Shaping a minibinder against molybdopterin-guanine dinucleotide biosynthesis protein B

How can a small protein grip a surface where exposed strand backbone needs hydrogen-bond partners and oily side chains lie among lysines and glutamates? That is the problem posed by this site on molybdopterin-guanine dinucleotide biosynthesis protein B from Paenibacillus. All structures and binding effects described here come from computer models, not from measurements.

The target sequence is: MSLLNKGSVEQSKMRPFVCQIVGYKNSGKTTLVCSLVEKLKKQGFRVAVIKHDAHDFEMDHPGTDSFRHRAAGASAIALVSPRKTAVIREEEIQLDDLVKGFSNYDIILVEGFKQESYPKLIMIRRDEDRELICSLKSVKGVVTWLPAEETLAGVDEEAAGRMAIFGKDDIGHITNWLQQQI

The starting binder, 65 residues long, is: GQLVVEDIGSAYVIPYSRAKGPLSPEQHREFMAALRAAAEEYLETGDEDELIRNIRAAEREAYGQ

Backbone model:
Amino acid sequence: MSLLNKGSVEQSKMRPFVCQIVGYKNSGKTTLVCSLVEKLKKQGFRVAVIKHDAHDFEMDHPGTDSFRHRAAGASAIALVSPRKTAVIREEEIQLDDLVKGFSNYDIILVEGFKQESYPKLIMIRRDEDRELICSLKSVKGVVTWLPAEETLAGVDEEAAGRMAIFGKDDIGHITNWLQQQI
Amino acid sequence: GQLVVEDIGSAYVIPYSRAKGPLSPEQHREFMAALRAAAEEYLETGDEDELIRNIRAAEREAYGQ
Repeated sequence: MSLLNKGSVEQSKMRPFVCQIVGYKNSGKTTLVCSLVEKLKKQGFRVAVIKHDAHDFEMDHPGTDSFRHRAAGASAIALVSPRKTAVIREEEIQLDDLVKGFSNYDIILVEGFKQESYPKLIMIRRDEDRELICSLKSVKGVVTWLPAEETLAGVDEEAAGRMAIFGKDDIGHITNWLQQQI
Repeated sequence: GQLVVEDIGSAYVIPYSRAKGPLSPEQHREFMAALRAAAEEYLETGDEDELIRNIRAAEREAYGQ
């Protein structure tokens, strides 16, 4: 298979691979995302990270007052240096639109946003975390503190057979799996 | 709201919120100034973990935790 034929994917139809890293509070998702970014960047990939503040998630839920209290005058502040930029926006931008804005990246890691439908890895630290495997959309694998058989116990056999399973410290294997999706 | 930072090969979108209701115009100006200061430090250091901590500190100052 020739890598030169990736031109059509790199042109107008290029899409980064989007992967959500989801889990309950203290499941290790932030630590994992940081490790993955470090490793992917060292390997030359362009990586975007979109974070969701789980503490404020309920206040920004569709239909909350914060969603409707954006009164007027959205503003933005742009700061530029030779190698870095920072843009502060007062507008809330939906996940799908944020993803579209990073079309020039190889991979987008999304920390949280459990109910969104992008491919995701589920952090499993405690037995009760396993409920997320069956309740969320587009689950492609798990990163678990538990034995693999116990982590997937009770999961439909067909679904379990298609899932990737990683230990909590398998940064290299998770990184390789992400790269295969790019 | 969101703060977006980009460096060579990476980008971060970091949310900040208006929990506990709206700020006065003066409080809002002070909050935005704190976010700007955090962003300016990031442009010099490149330290994403420190940037996140500074954004959260600005939120605690503005919104009372």

At the start, the binder's first strand pairs with target T85, V87 and R89, and its second strand with target V47, V49 and K51. Its first helix lies against target L79, K84, I88 and E90. Each mutant is made from, and compared with, the working design, meaning the best one so far.

If we swap in L35M, does the modelled binder hold onto the target any differently?

Result: Yes, it is predicted to lose some hold. Binder L35, in the first helix, rests against target I88, which methionine only grazes. Binder M32 also loses its contact with target E90. Branched leucine probably fills this spot better than the slimmer, more flexible methionine, and L35 stays.

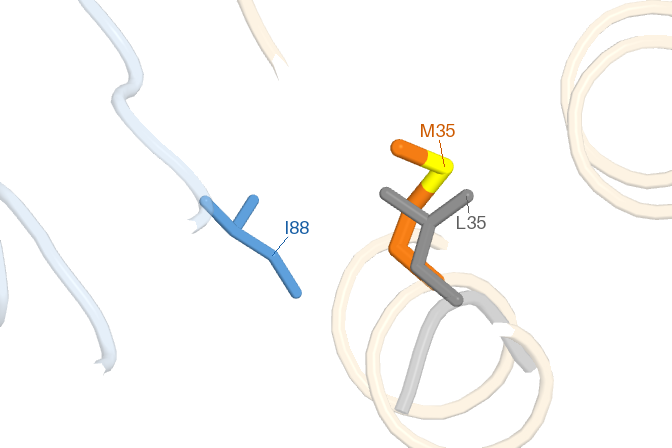
L35M beside target I88, with the old side chain in gray, the new one in orange and the target residue in blue. In every panel, a dashed line is a polar contact in that particular model; the text follows the consensus of the predictions, so the two can differ.

Do Q2K and M32Y reduce the binder's predicted affinity for the target?

Result: Yes, predicted affinity falls sharply. Binder Q2, in the first strand, pairs with the backbone of target R89 and hydrogen-bonds to that of I93, while binder M32, in the first helix, touches target E90. The mutant cannot be placed reliably on the target. Either the lost amide or the bulky new ring could be responsible, and neither change is kept.

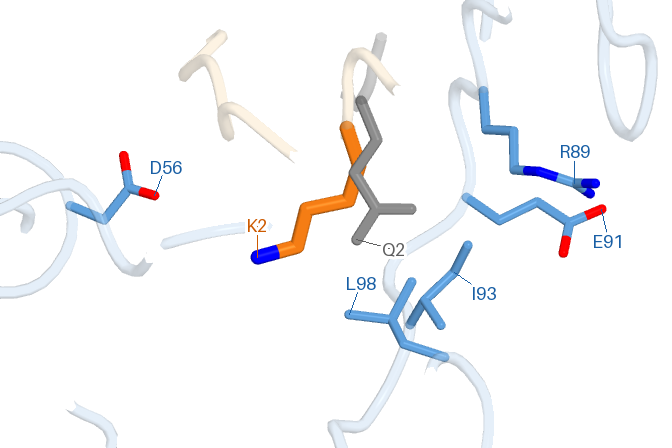
Q2K with target D56, R89, E91, I93 and L98.

Is the mutant with V4L and S10L predicted to be the better binder here?

Result: No, it is predicted to be far worse. Binder V4 pairs the first strand with target V87, and binder S10, in the second strand, hydrogen-bonds to target K41. The leucines add bulk to both strands and remove serine's hydroxyl, which may disturb the pairing, but the model offers no dependable arrangement to inspect. Both are dropped.

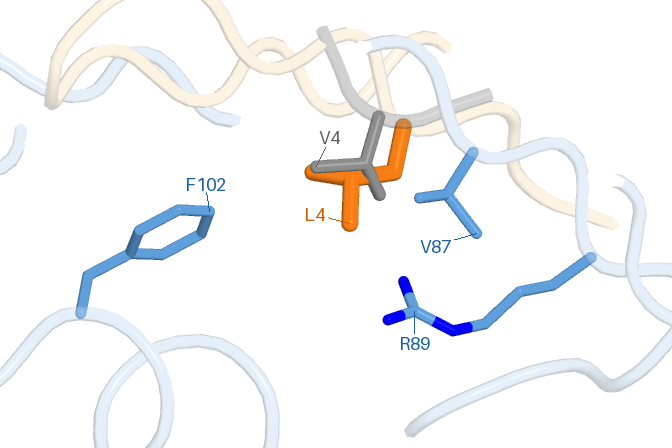
V4L laid onto the earlier design's pose, with target V87, R89 and F102.

Is A39E expected to make this binder stickier to the target?

Result: No, much less sticky in the prediction. Binder A39, in the first helix, lightly brushes target L79, A86 and I88. With glutamate there, no convincing complex forms in the model. A larger side chain probably crowds this nonpolar patch, and burying a charge would add to the cost. Alanine stays.

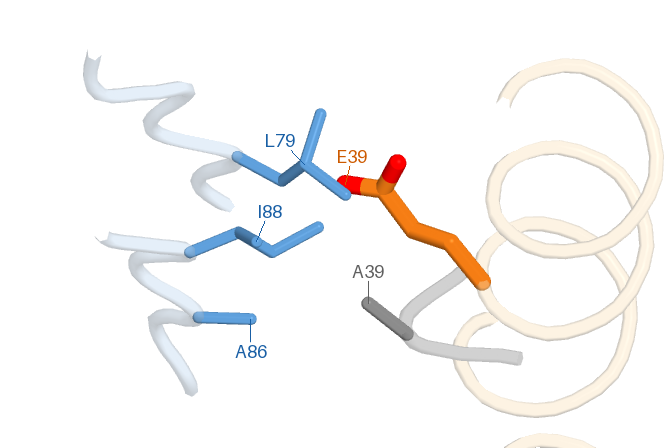
A39E overlaid on the earlier design's pose, among target L79, A86 and I88.

Hypothetically, would A11V with Y16F make predicted binding worse or better?

Result: Neither, as the two designs are predicted to be comparable. In the second strand, binder A11 pairs with target V47 and V49 and touches A48, F102 and Y105. Valine pairs instead with target V49 and K51 and keeps the F102 contact, suggesting that the strand slides by two residues. Binder F16 still meets target I88 but lacks tyrosine's hydrogen bond to the R89 backbone.

Binder I14 and I52 gain contact with target D53, while binder S10 loses its packing against target K41, and binder V13 its links to target V49 and F102. Gains and losses may cancel, and the working design stands.

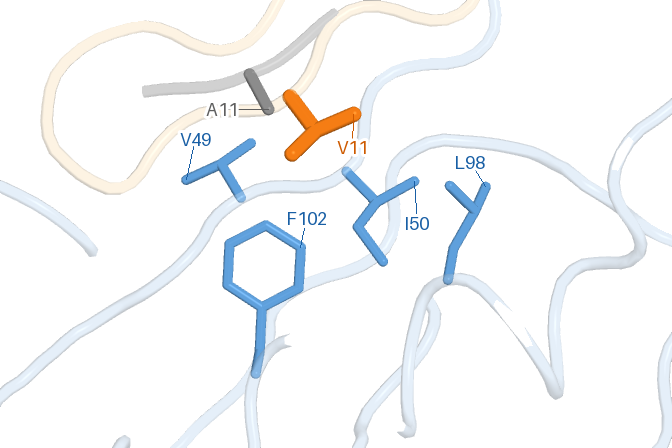
A11V, with the old binder laid onto the new pose, near target V49, I50, L98 and F102.

If we swap in Q2R alone, does the modelled hold on the target change?

Result: Yes, the predicted hold is far weaker, with no trustworthy placement of the binder. This isolates binder position 2 as sensitive. Glutamine's neutral amide may suit the backbone of target I93 in a way that a longer, positive side chain does not, which would also fit the earlier mutant containing Q2K. Glutamine stays.

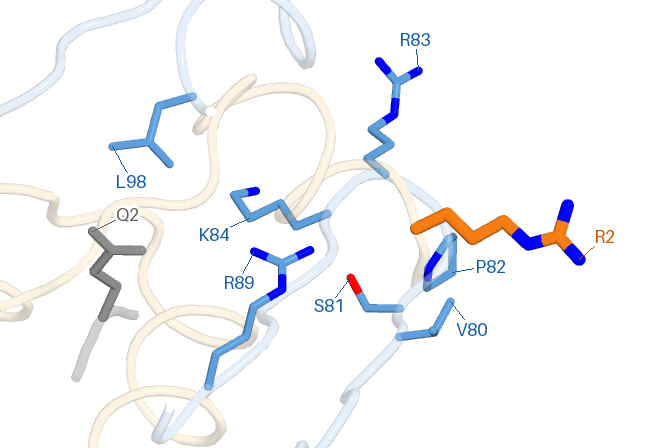
Q2R laid onto the earlier design's pose, with target V80 through K84, R89 and L98.

Do G9D and L43M reduce the binder's computed affinity?

Result: No, computed affinity increases. In the loop between the binder's strands, D9 keeps glycine's backbone bond to target V47 and adds a salt bridge to target K41. In the first helix, binder M43 retains leucine's contacts with target L79, K84 and T85 and also reaches V80 and S81, although binder R36 loses touch with target L79. Both the charge pairing and the longer reach may help, and both changes enter the working design.

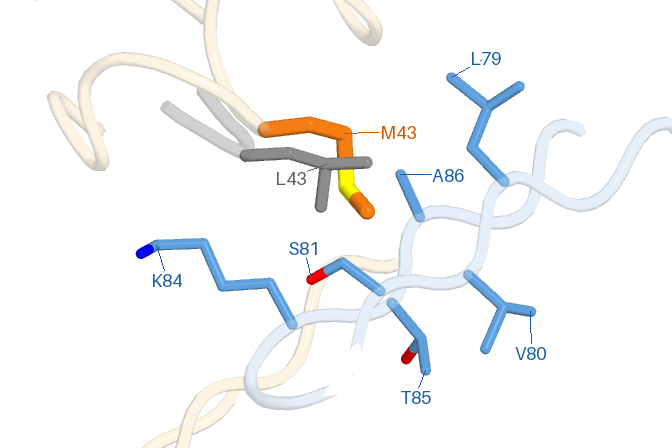
L43M with target L79, V80, S81, K84, T85 and A86.

Is the mutant carrying V13W and I52W predicted to bind better?

Result: No, it is predicted to bind far worse. Binder V13, in the second strand, nestles against target I50, L98 and F102, and binder I52, in the second helix, touches target K51. The tryptophan mutant finds no well-defined position. Even an oily surface has limited room, so either ring may simply be too large. Neither is kept.

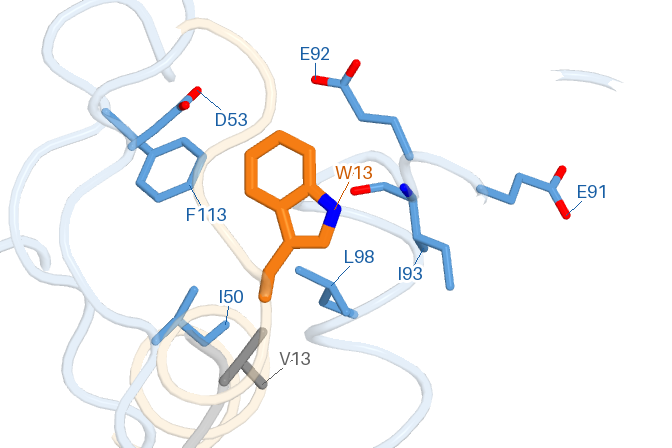
V13W overlaid on the earlier design's pose, with target residues including I50, I93, L98 and F113.

Are R18E and A19P expected to make the binder stickier?

Result: No, the prediction is less sticky. Both sit in the loop after the binder's second strand. Binder R18 lies against target E90, whereas E18 puts a negative charge near target E92. Binder position 19 has no lasting target contact either way. Repulsion in this pose is a plausible cause, but so is proline's restriction of the loop. Both are discarded.

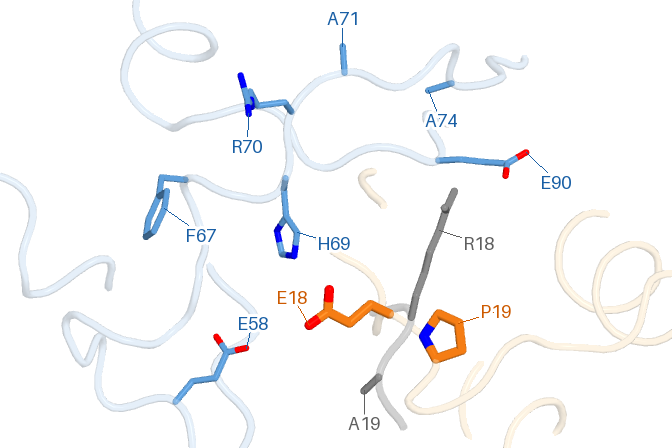
R18E and A19P with target residues including E58, F67, R70 and E90.

Would V13R with M32E make the modelled binding worse or better?

Result: Far worse in the model, which settles on no reliable complex. Arginine replaces the binder valine facing nonpolar target I50, L98 and F102, while glutamate replaces the first-helix methionine beside target E90. A buried charge, repulsion between acids, or both could explain the loss. The working design is unchanged.

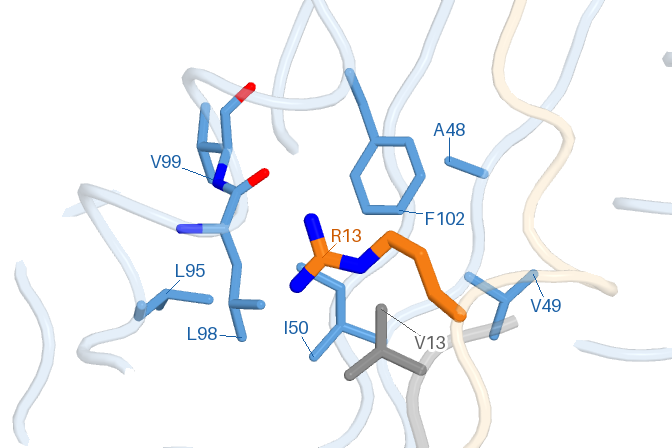
V13R laid onto the earlier design's pose, with target residues including I50, L95, L98 and F102.

If we swap in I14V and M43S, is the binder predicted to hold on any differently?

Result: Yes, it loses much of its predicted hold, and its position becomes uncertain. Binder I14, in the second strand, only skims target K51, but binder M43 spans target L79, V80, S81, K84 and T85. Small, polar serine is unlikely to cover that surface, though its effect cannot be separated from that of I14V. Neither carries forward.

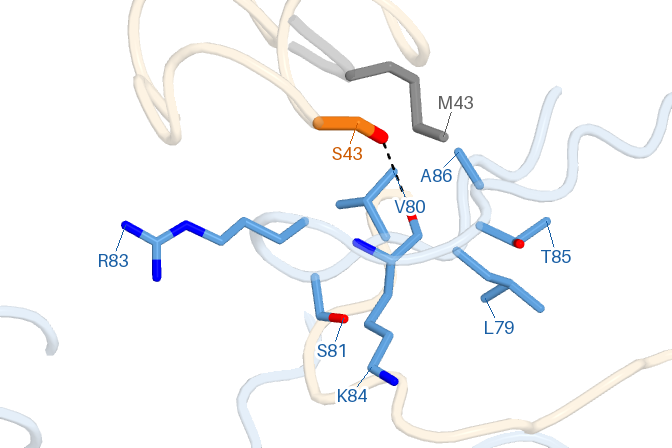
M43S with target residues including L79, V80, S81, K84 and T85.

Do Y16R and A19I reduce the expected affinity?

Result: Yes, expected affinity drops greatly, and the model cannot seat the binder with any certainty. Binder Y16 lies against target I88 and hydrogen-bonds to the R89 backbone, while binder A19, in the loop, has no regular partner. Since phenylalanine is tolerated at binder position 16 in an earlier pair, the ring may matter more than the hydroxyl, although A19I could also do harm. Both are dropped.

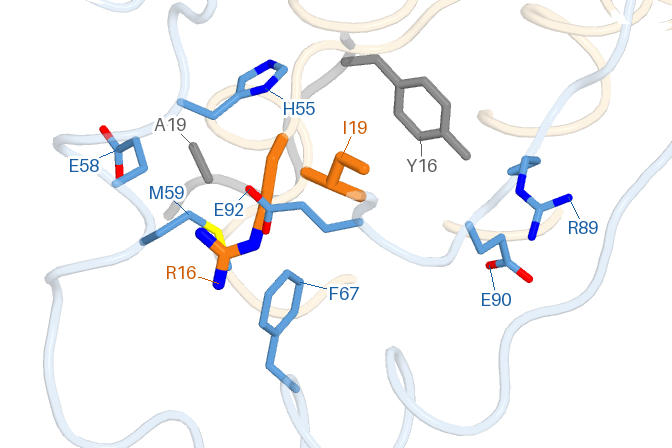
Y16R and A19I overlaid on the earlier design's pose, with target residues including F67, R89, E90 and E92.

Is the mutant with E41R and D49A predicted to be the better binder?

Result: Yes, it is predicted to be better. Binder positions 41 and 49, in the first and second helices, make no persistent contact with the target before or after, so contacts do not explain the gain. Making this acidic binder less negative might help, as might an effect on its helices. Both changes join the working design.

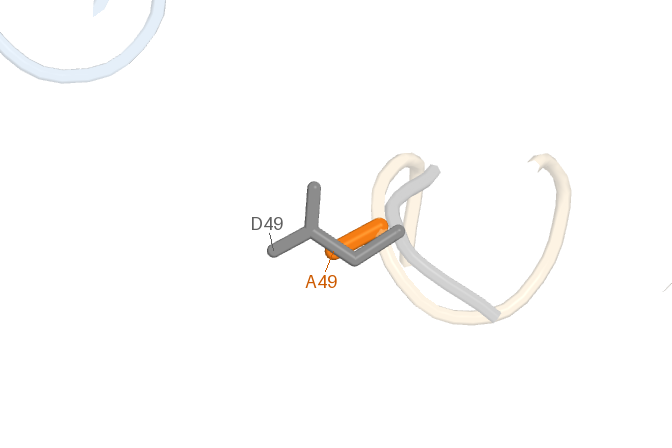
D49A, with no target residue near enough to be drawn.

Do Q2L and Y16T make the modelled binder stickier?

Result: No, it is predicted to be much less sticky, with no clear way of sitting on the target. Leucine lacks the amide of binder Q2, which bonds to target I93, and threonine lacks the ring and reach of binder Y16, which meets target I88 and R89. Either loss could loosen a strand, and neither change is kept.

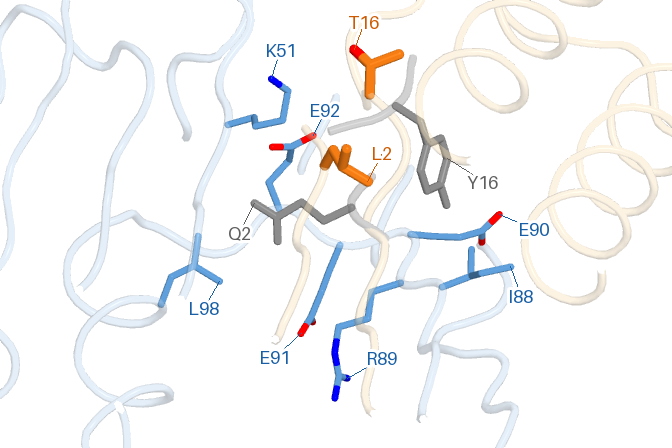
Q2L and Y16T laid onto the earlier design's pose, with target K51, I88 through E92, and L98.

Hypothetically, would D7L make predicted binding worse or better?

Result: Far better, the model predicts. Binder D7, in the loop between the strands, forms a salt bridge with target K84. Leucine gives that up to lean on target A86, and the binder shifts. The backbone of binder Q2 now pairs with target E91 instead of R89, and that of binder V4 takes over target R89. Binder L3 moves from target I88 to E90, and binder Q2 no longer presses against target I93.

The first strand has thus slid by two residues, which keeps its side chains on the same faces of the sheet. The gain probably reflects this whole arrangement as well as the new nonpolar contact. D7L enters the working design.

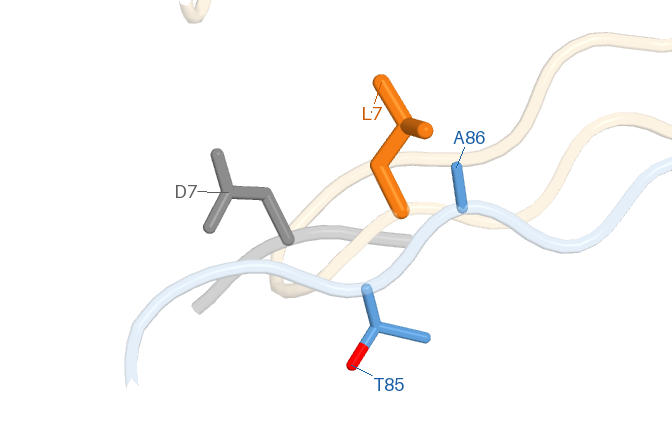
D7L, with the old binder laid onto the new pose, beside target T85 and A86.

Does R18E on its own reduce predicted affinity?

Result: No, predicted affinity stays about level. In the shifted pose, binder R18 makes only glancing contact with target D65, and E18 rests against target F67. The earlier closeness to target E92 is not seen, but the pose is different and A19P is absent, so the cause of the earlier loss remains open. Arginine stays.

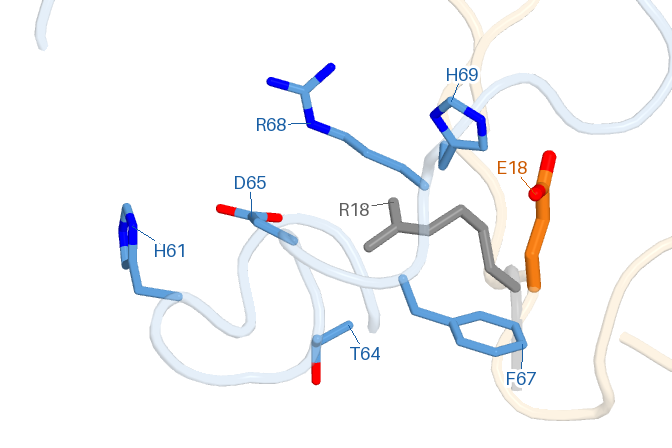
R18E with target H61, T64, D65, F67, R68 and H69.

Is the mutant with G1R and A39L predicted to be the better binder here?

Result: No, it is predicted to be far worse. At the start of the binder's first strand, G1 brushes target D60 and E92, and arginine similarly brushes target F67 and E92. Binder A39 now sits against target L79, and leucine adds target I77 and I88. These extra contacts do not explain the loss. Crowding under the helix would fit both this mutant and A39E, but G1R may contribute. Neither is kept.

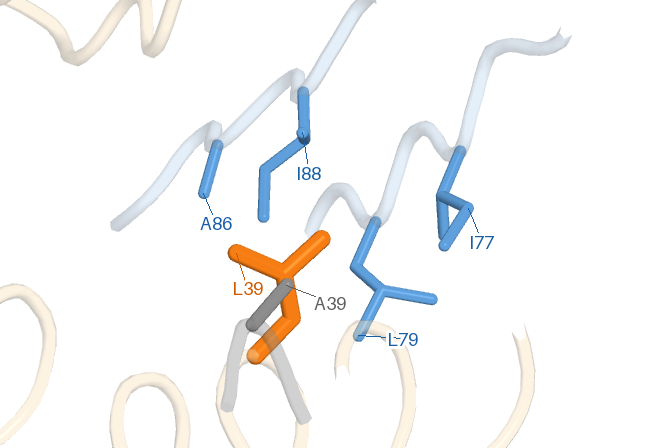
A39L with target I77, L79, A86 and I88.

The best design overall carries D7L, G9D, E41R, L43M and D49A, and is predicted to bind far better than the start, with a confidently modelled interface. Its sequence is: GQLVVELIDSAYVIPYSRAKGPLSPEQHREFMAALRAAAERYMETGDEAELIRNIRAAEREAYGQ

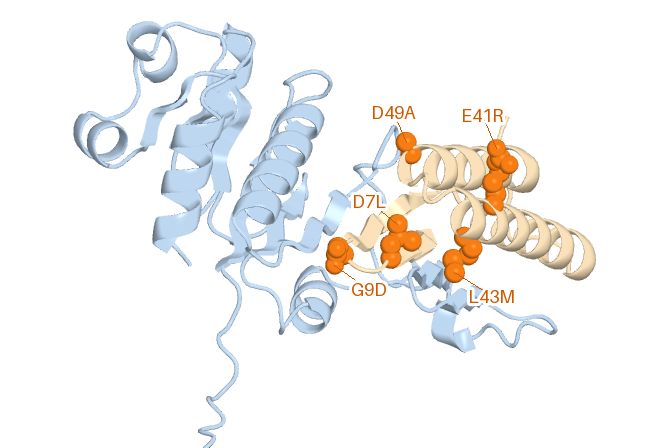
The whole final complex, with the target in pale blue, the binder in pale orange and side chains that differ from the start as orange spheres.

So what does this target want from a binder? The predictions favor backbone pairing along two strands. Binder Q2, V4 and E6 pair with target E91, R89 and V87, while binder D9, A11 and V13 run along target V49, K51 and D53. The favored side chains on the binder are glutamine at 2 for the backbone of target I93, leucine at 7 against target A86, and a compact nonpolar residue at 13, which ends up beside target H52 and F113. An acid at binder position 9, facing target K41, and methionine at 43, covering target L79, V80, S81 and K84, are supported as a pair.

Along the first helix, binder M32, L35 and A39 cover the oily patch of target I77, L79 and I88, with leucine preferred over methionine at 35 and small alanine at 39. Away from the interface, binder R41 and A49 are favored together. The predictions argue against replacing binder Q2 or placing a larger, charged residue at 39. Less directly, because the evidence comes from paired changes, they also discourage leucine at binder position 39, bulk or charge at 13, loss of the aromatic ring at 16, and a small polar side chain at 43.